Student: The target is the copper type II ascorbate-dependent monooxygenase C-terminal domain-containing protein from Chloroflexota, possibly just one domain of it.

Target sequence: MLTIKVIMNSCMEEVLAFKCCNIPNQNLEMHVRNVGDRPVTVLSRFSLENDRAVWDYGLLFPPWEQTLAPGEAVAYYCSMDPLLWEQYAVISLFDKEGRVYRFPTREITEYPTCGADGTL

Starting binder: SDEELEEFMRKYEEEPDYSSLFKFLARLYFRADERSISQLRKLIKFFKEKGYHKEAAQAERLLKYLLSQ

The two are predicted to dock like this:
Amino acid sequence: MLTIKVIMNSCMEEVLAFKCCNIPNQNLEMHVRNVGDRPVTVLSRFSLENDRAVWDYGLLFPPWEQTLAPGEAVAYYCSMDPLLWEQYAVISLFDKEGRVYRFPTREITEYPTCGADGTL
Amino acid sequence: SDEELEEFMRKYEEEPDYSSLFKFLARLYFRADERSISQLRKLIKFFKEKGYHKEAAQAERLLKYLLSQ
Repeated sequence: MLTIKVIMNSCMEEVLAFKCCNIPNQNLEMHVRNVGDRPVTVLSRFSLENDRAVWDYGLLFPPWEQTLAPGEAVAYYCSMDPLLWEQYAVISLFDKEGRVYRFPTREITEYPTCGADGTL
Repeated sequence: SDEELEEFMRKYEEEPDYSSLFKFLARLYFRADERSISQLRKLIKFFKEKGYHKEAAQAERLLKYLLSQ
């Protein structure tokens, strides 16, 4: 069993304090936790779904599968247009055994405020 | 320049955080140039010297991935 929290981070460039403009903006963070009692190997991909379409996304870091022991959490990072993200109601994750984990995007997405984050 | 690498290494010694490691590795992965490879080699050496073997393994995995591309 997995839970997910997605952070749509509009301030990633500022927070990471990178001074090089050559570094791509990875504004989407997917935090995945194994809340079950068995190990789960999560694939480095997800799907977004709405009434009309399904989109498969595979350009994530890490680009390899990750095995989560019970209670462990891992993160995946990618670039995501927030307007595109909001068009889809469901995100699906996949494990190595072919299980599909579906989450309503609206319930699991956080939009941190970045105007006051200058305190960091 | 290696300023960003040295800043990361300093902060990691003060407060090890696997999430911050993966954020840094993500930057190196998406940049995917010769500087990323050079920084990964230095980062692996740092982790091994400090006994951070799980972290070294993650950085090594990324390095091998980039070199195989």

Tutor: Every structure and effect we discuss comes from a computer prediction, not a measurement.

Student: Does the first trial, Y29W+R31W, improve binding, or is it a liability?

Tutor: It's a predicted liability. On the binder's second helix, Tyr29 rests against target Phe61 and Pro63, and Arg31 against target Ile23. With two tryptophans, no reliable binding pose emerges. Their bulk may be hard to accommodate, but either could be responsible.

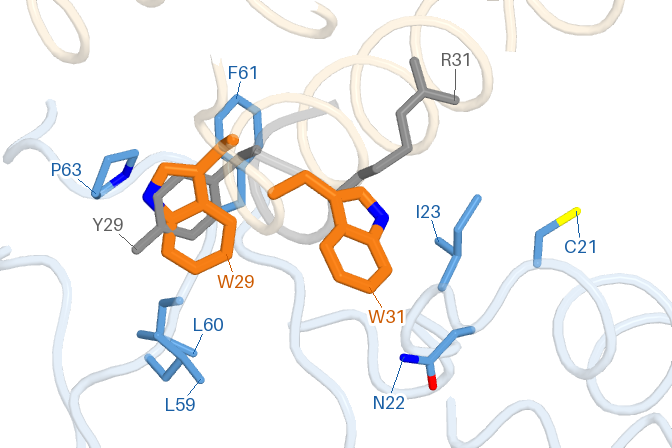
Y29W+R31W near target Ile23, Phe61 and Pro63, with old side chains gray, new ones orange and target residues blue. The close-ups each come from a single predicted structure, whose polar contacts are dashed; the text follows the consensus of the predictions, so the two can differ.

Student: Would Y29R+Y65T make the binder hold the target any differently?

Tutor: Yes, more weakly, the prediction says, and again the pose is uncertain. Binder Tyr65, on the fourth helix, lies against target Pro63 and Trp64. Trading both tyrosines for a charged and a small side chain probably leaves this nonpolar patch poorly covered.

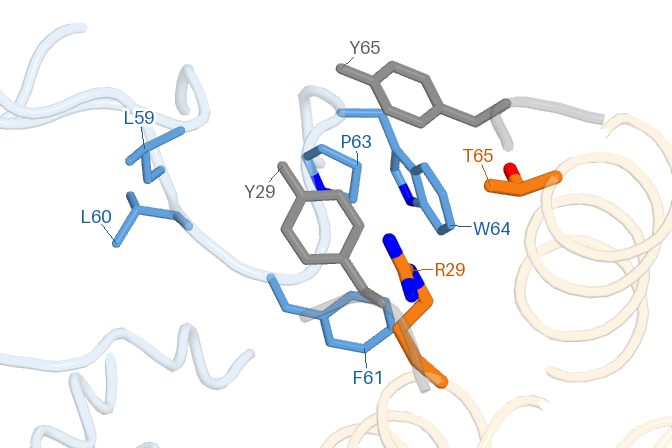
Y29R+Y65T beside target Phe61, Pro63 and Trp64.

Student: Does the E4V+Y29F variant show enhanced affinity?

Tutor: Yes, predicted affinity is enhanced, and this becomes the working design. Binder Phe29 keeps target Phe61 and Pro63 and adds Leu59, which binder Phe30 now reaches too. On the first helix, Val4 gives up Glu4's contact with target Phe18. Dropping the tyrosine hydroxyl plausibly suits the greasy patch, though neither mutation is tested alone.

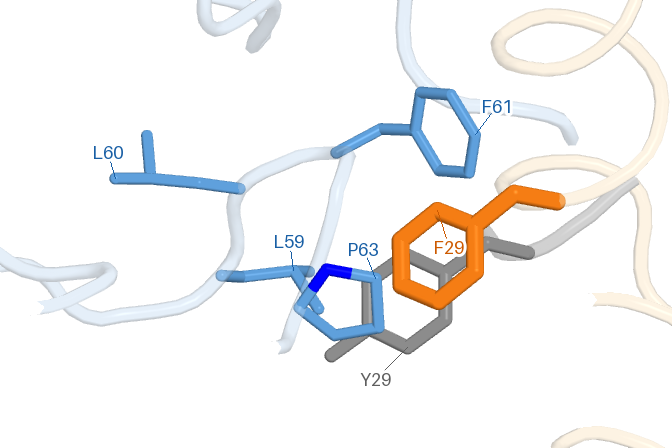
Y29F among target Leu59, Leu60, Phe61 and Pro63.

Student: Is R61E+Y65M a help or a liability?

Tutor: A large predicted liability, with no trustworthy pose. Binder Arg61 and Tyr65 both lean on target Trp64. Arginine and tyrosine offer flat faces to a tryptophan ring, which glutamate and methionine may not replace.

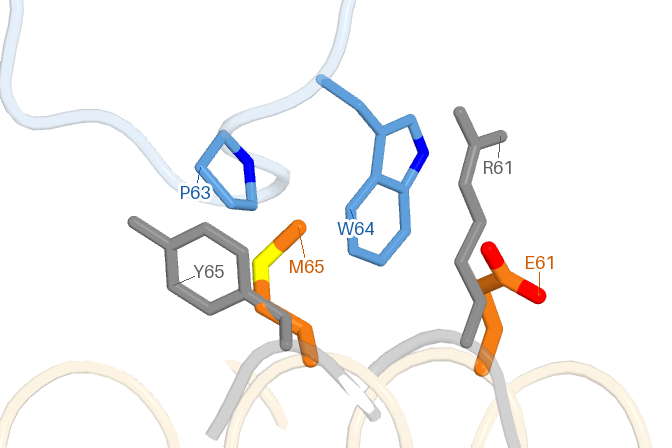
R61E+Y65M near target Pro63 and Trp64.

Student: Would L25F+Y65L bind any differently from the working design?

Tutor: Yes, it's expected to bind more weakly. Binder Phe25 meets target Phe61 just as leucine does, but Leu65 keeps only target Pro63 and loses Trp64. That lost contact is the likelier cause.

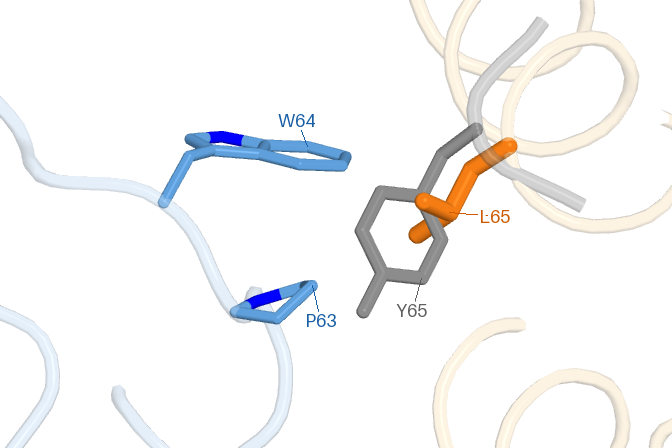
Y65L beside target Pro63 and Trp64.

Student: Does K23W+R31F enhance affinity?

Tutor: No, computed affinity is diminished. Binder Trp23 keeps target Tyr77, adds Ile23 and hydrogen-bonds to the Cys21 backbone, while binder Phe31 touches target Ile23 and Pro24. But the binder shifts, and its Lys23 salt bridge to target Glu29 is gone. The new contacts apparently don't compensate.

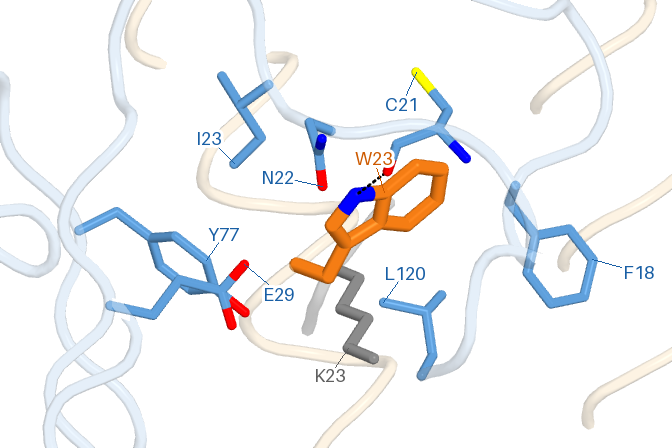
K23W with target Cys21, Ile23, Glu29 and Tyr77.

Student: Does R27N+F29I improve binding or harm it?

Tutor: It's predicted to harm it badly, leaving no dependable pose. In the working design, binder Arg27 lies against target Phe18, and Phe29 covers target Leu59, Phe61 and Pro63. Asparagine is shorter and isoleucine branches near the backbone, so both contact sites may suffer.

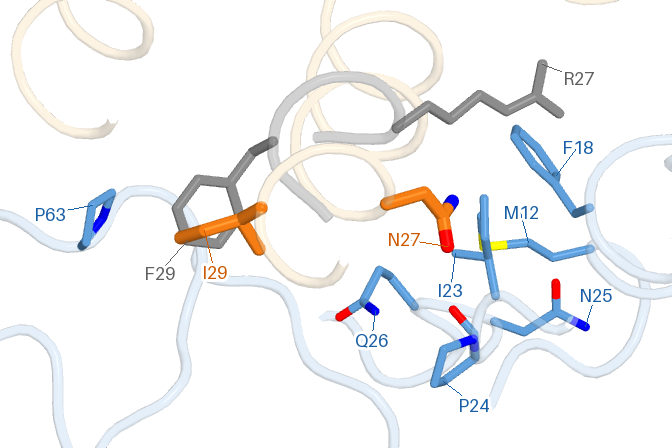
R27N+F29I with target Phe18, Ile23, Gln26 and Pro63.

Student: Would F30T+Y65L change the binding?

Tutor: Yes, modelled binding is far weaker. Binder Phe30 nestles among target Gln26, Leu59, Leu60, Phe61, Tyr77 and Cys78. Threonine instead touches target Ile23 and Pro24 and hydrogen-bonds to Gln26, while binder Leu65 only grazes target Pro63. The binder moves, forming new salt bridges but pulling its Phe29 off target Leu59 and Pro63. Y65L also appears in a milder loss, suggesting that the Phe30 ring is an anchor.

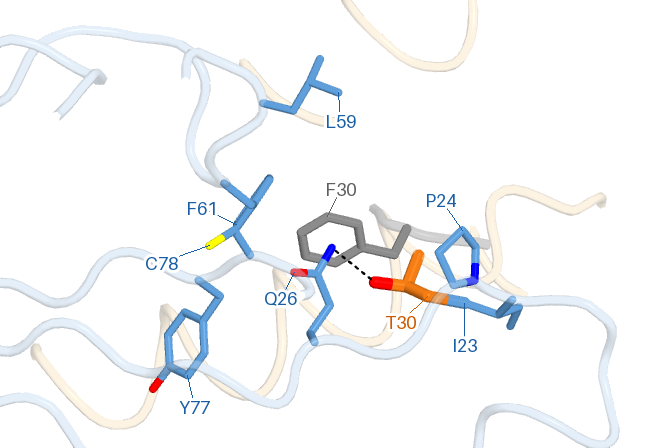
F30T with target Ile23, Gln26, Leu59, Phe61 and Tyr77.

Student: Does the S19D+F22N+R27I variant have enhanced affinity?

Tutor: Yes, enhanced in the prediction, so all three join the working design. Binder Ile27 keeps target Phe18 and adds Cys20, a plausible nonpolar match. Binder Asp19, like serine, only skims the surface, and Asn22 trades contact with target Pro62 for a light touch on Phe61 and Tyr77. Some packing by binder Phe30 and Tyr65 is lost, so the contacts don't fully explain the gain.

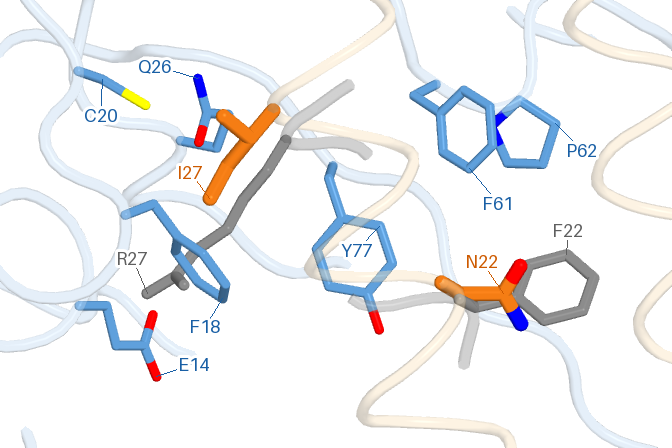
R27I+F22N with target Phe18, Cys20, Phe61, Pro62 and Tyr77.

Student: Is E3V+L62Q an improvement or a liability?

Tutor: A severe liability, as computed. Binder position 3 has no lasting target contact either way. On the fourth helix, Gln62 still touches target Phe61, so the contacts alone say little. My inference is that a polar amide suits that ring less well than leucine does.

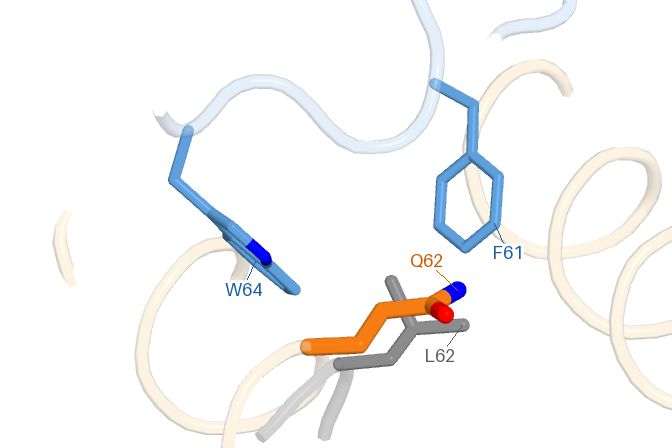
L62Q near target Phe61 and Trp64.

Student: Would F24L+Q58E alter the hold on the target?

Tutor: Yes, the predicted hold is weaker. Binder Leu24 keeps the contact with target Phe18, while Glu58 loses glutamine's faint contacts with target Phe61, Pro62 and Trp64. A smaller side chain at 24 or a charge near that nonpolar loop could be the cost.

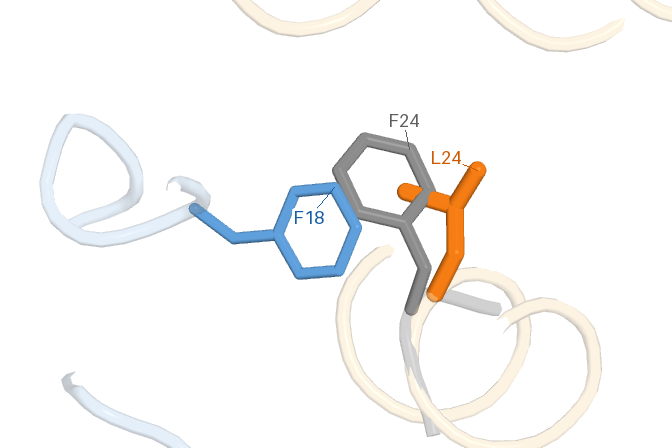
F24L beside target Phe18.

Student: Is affinity enhanced with E3D+A26D+R31Y?

Tutor: No, it's predicted to be greatly diminished. Binder position 3 stays out of contact. Binder Ala26 fits against target Phe61 and Tyr77, whereas aspartate loses Tyr77 and meets Gln26. Binder Tyr31 touches target Pro24 instead of Ile23. The pose shifts, and binder Phe30 loses target Leu59, Leu60 and Tyr77. A carboxylate wedged against aromatic rings is the likeliest trouble.

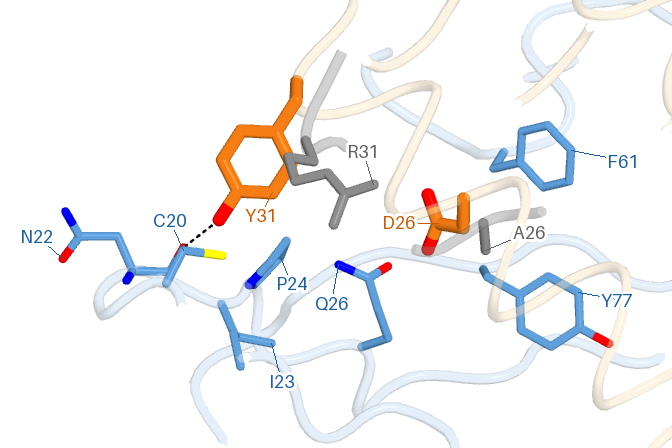
A26D+R31Y with target Ile23, Pro24, Gln26, Phe61 and Tyr77.

Student: Does F24Y+I27L help or hurt?

Tutor: Neither; it's neutral in the prediction, and we don't keep it. Binder Tyr24 lets go of target Phe18, while Leu27 keeps Phe18 and exchanges Cys20 for Ala17 and Ile23. The changes may offset each other, or both may simply be tolerated.

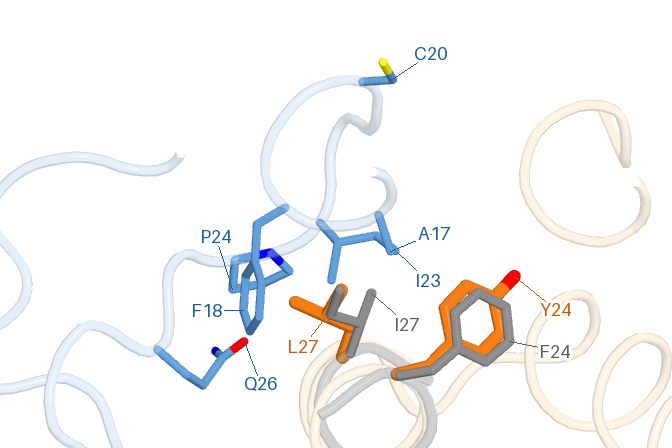
I27L+F24Y with target Ala17, Phe18, Cys20 and Ile23.

Student: Would D19M+A26I+Y65W bind any differently?

Tutor: Yes, far more weakly, by the prediction. Binder Met19 makes no lasting contact, Trp65 covers target Pro63 and Trp64, and Ile26 adds target Phe18 and Gln26. Yet binder Lys23 loses both target Tyr77 and its salt bridge to Glu29. A bulkier residue at 26 may prop the helix away, though the mutations aren't separated.

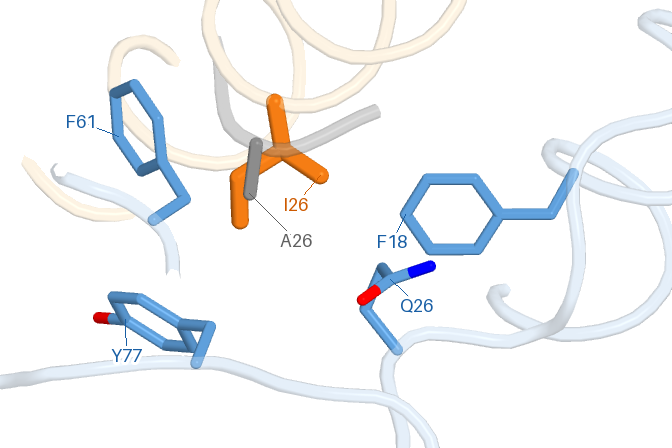
A26I among target Phe18, Gln26, Phe61 and Tyr77.

Student: Does the L25F+F29L variant show enhanced affinity?

Tutor: No, predicted affinity is comparable, and the working design stands. Binder Phe25 keeps target Phe61, and Leu29 holds target Leu59, Phe61 and Pro63, losing only Leu60. So position 29 seems not to require a ring, at least alongside Phe25.

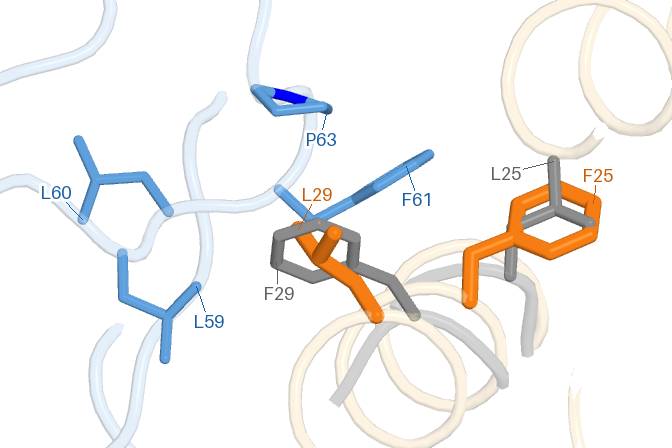
F29L+L25F with target Leu59, Leu60, Phe61 and Pro63.

Student: Does E14K+K23R improve binding, or is it a liability?

Tutor: It improves predicted binding, and both mutations are kept. Binder Arg23 preserves the salt bridge to target Glu29 and the contact with Tyr77, and also lies against Met12 and Glu29 itself. Its longer reach is a plausible reason. Binder position 14 has no lasting contact before or after, though its charge reversal could contribute from a distance.

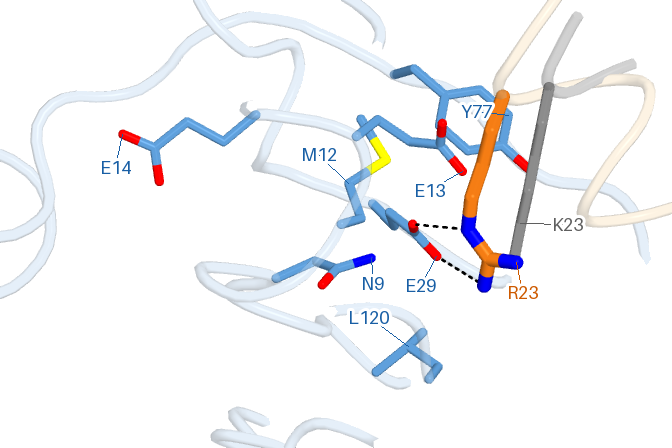
K23R with target Met12, Glu29 and Tyr77.

Student: Would F29V+R61L bind any differently from the working design?

Tutor: Yes, it's expected to bind far more weakly, and no convincing pose appears. Valine is probably too short to span target Leu59, Phe61 and Pro63, and leucine may not replace binder Arg61 against target Trp64. Either could be to blame.

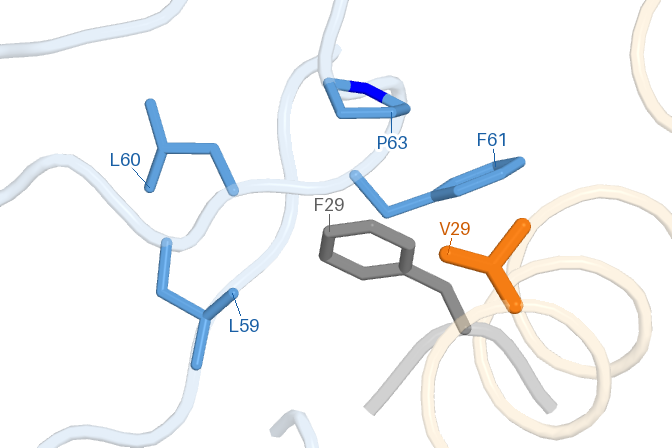
F29V near target Leu59, Leu60, Phe61 and Pro63.

Student: Which design is best overall?

Tutor: The one carrying E4V+E14K+S19D+F22N+K23R+R27I+Y29F. It's predicted to bind far better than the start, with a confidently modelled interface.

Final binder: SDEVLEEFMRKYEKEPDYDSLNRFLAILFFRADERSISQLRKLIKFFKEKGYHKEAAQAERLLKYLLSQ

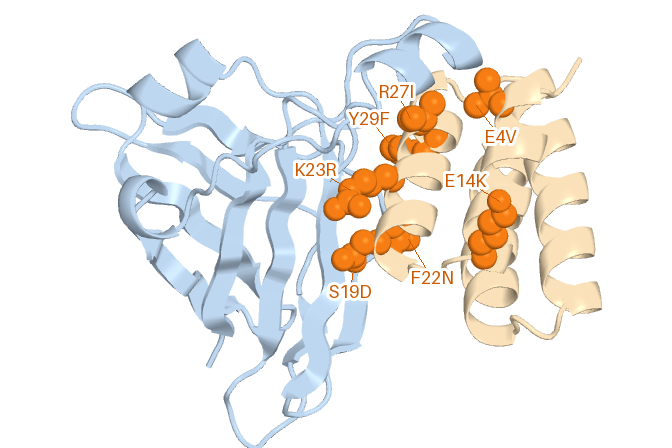
The final complex, with the target pale blue, the binder pale orange and side chains that differ from the start as orange spheres.

Student: What does this target want from a binder?

Tutor: The predictions favor a mostly nonpolar face on the binder's second helix, backed by the fourth, although every trial combines mutations, so individual roles are inferred.

At the center, they favor binder Phe30 against target Leu59, Leu60 and Cys78, and a small Ala26 against target Phe61 and Tyr77. Binder position 29 suits phenylalanine, or leucine alongside Phe25, and positions 25 and 62 suit hydrophobic side chains against target Phe61. Around that core, they favor isoleucine or leucine at 27, Arg23 paired with target Glu29, Arg61 against target Trp64, and Tyr65 across target Pro63 and Trp64.

They disfavor designs with charge or bulk at binder position 26, a small polar residue at 30, glutamine at 62, or tryptophan, arginine, isoleucine or valine at 29. Variants with an aromatic at 31, or any replacement tried at 61 or 65, also fare worse. Above all, avoid buying new contacts at the expense of the Phe30 packing or the salt bridge to target Glu29.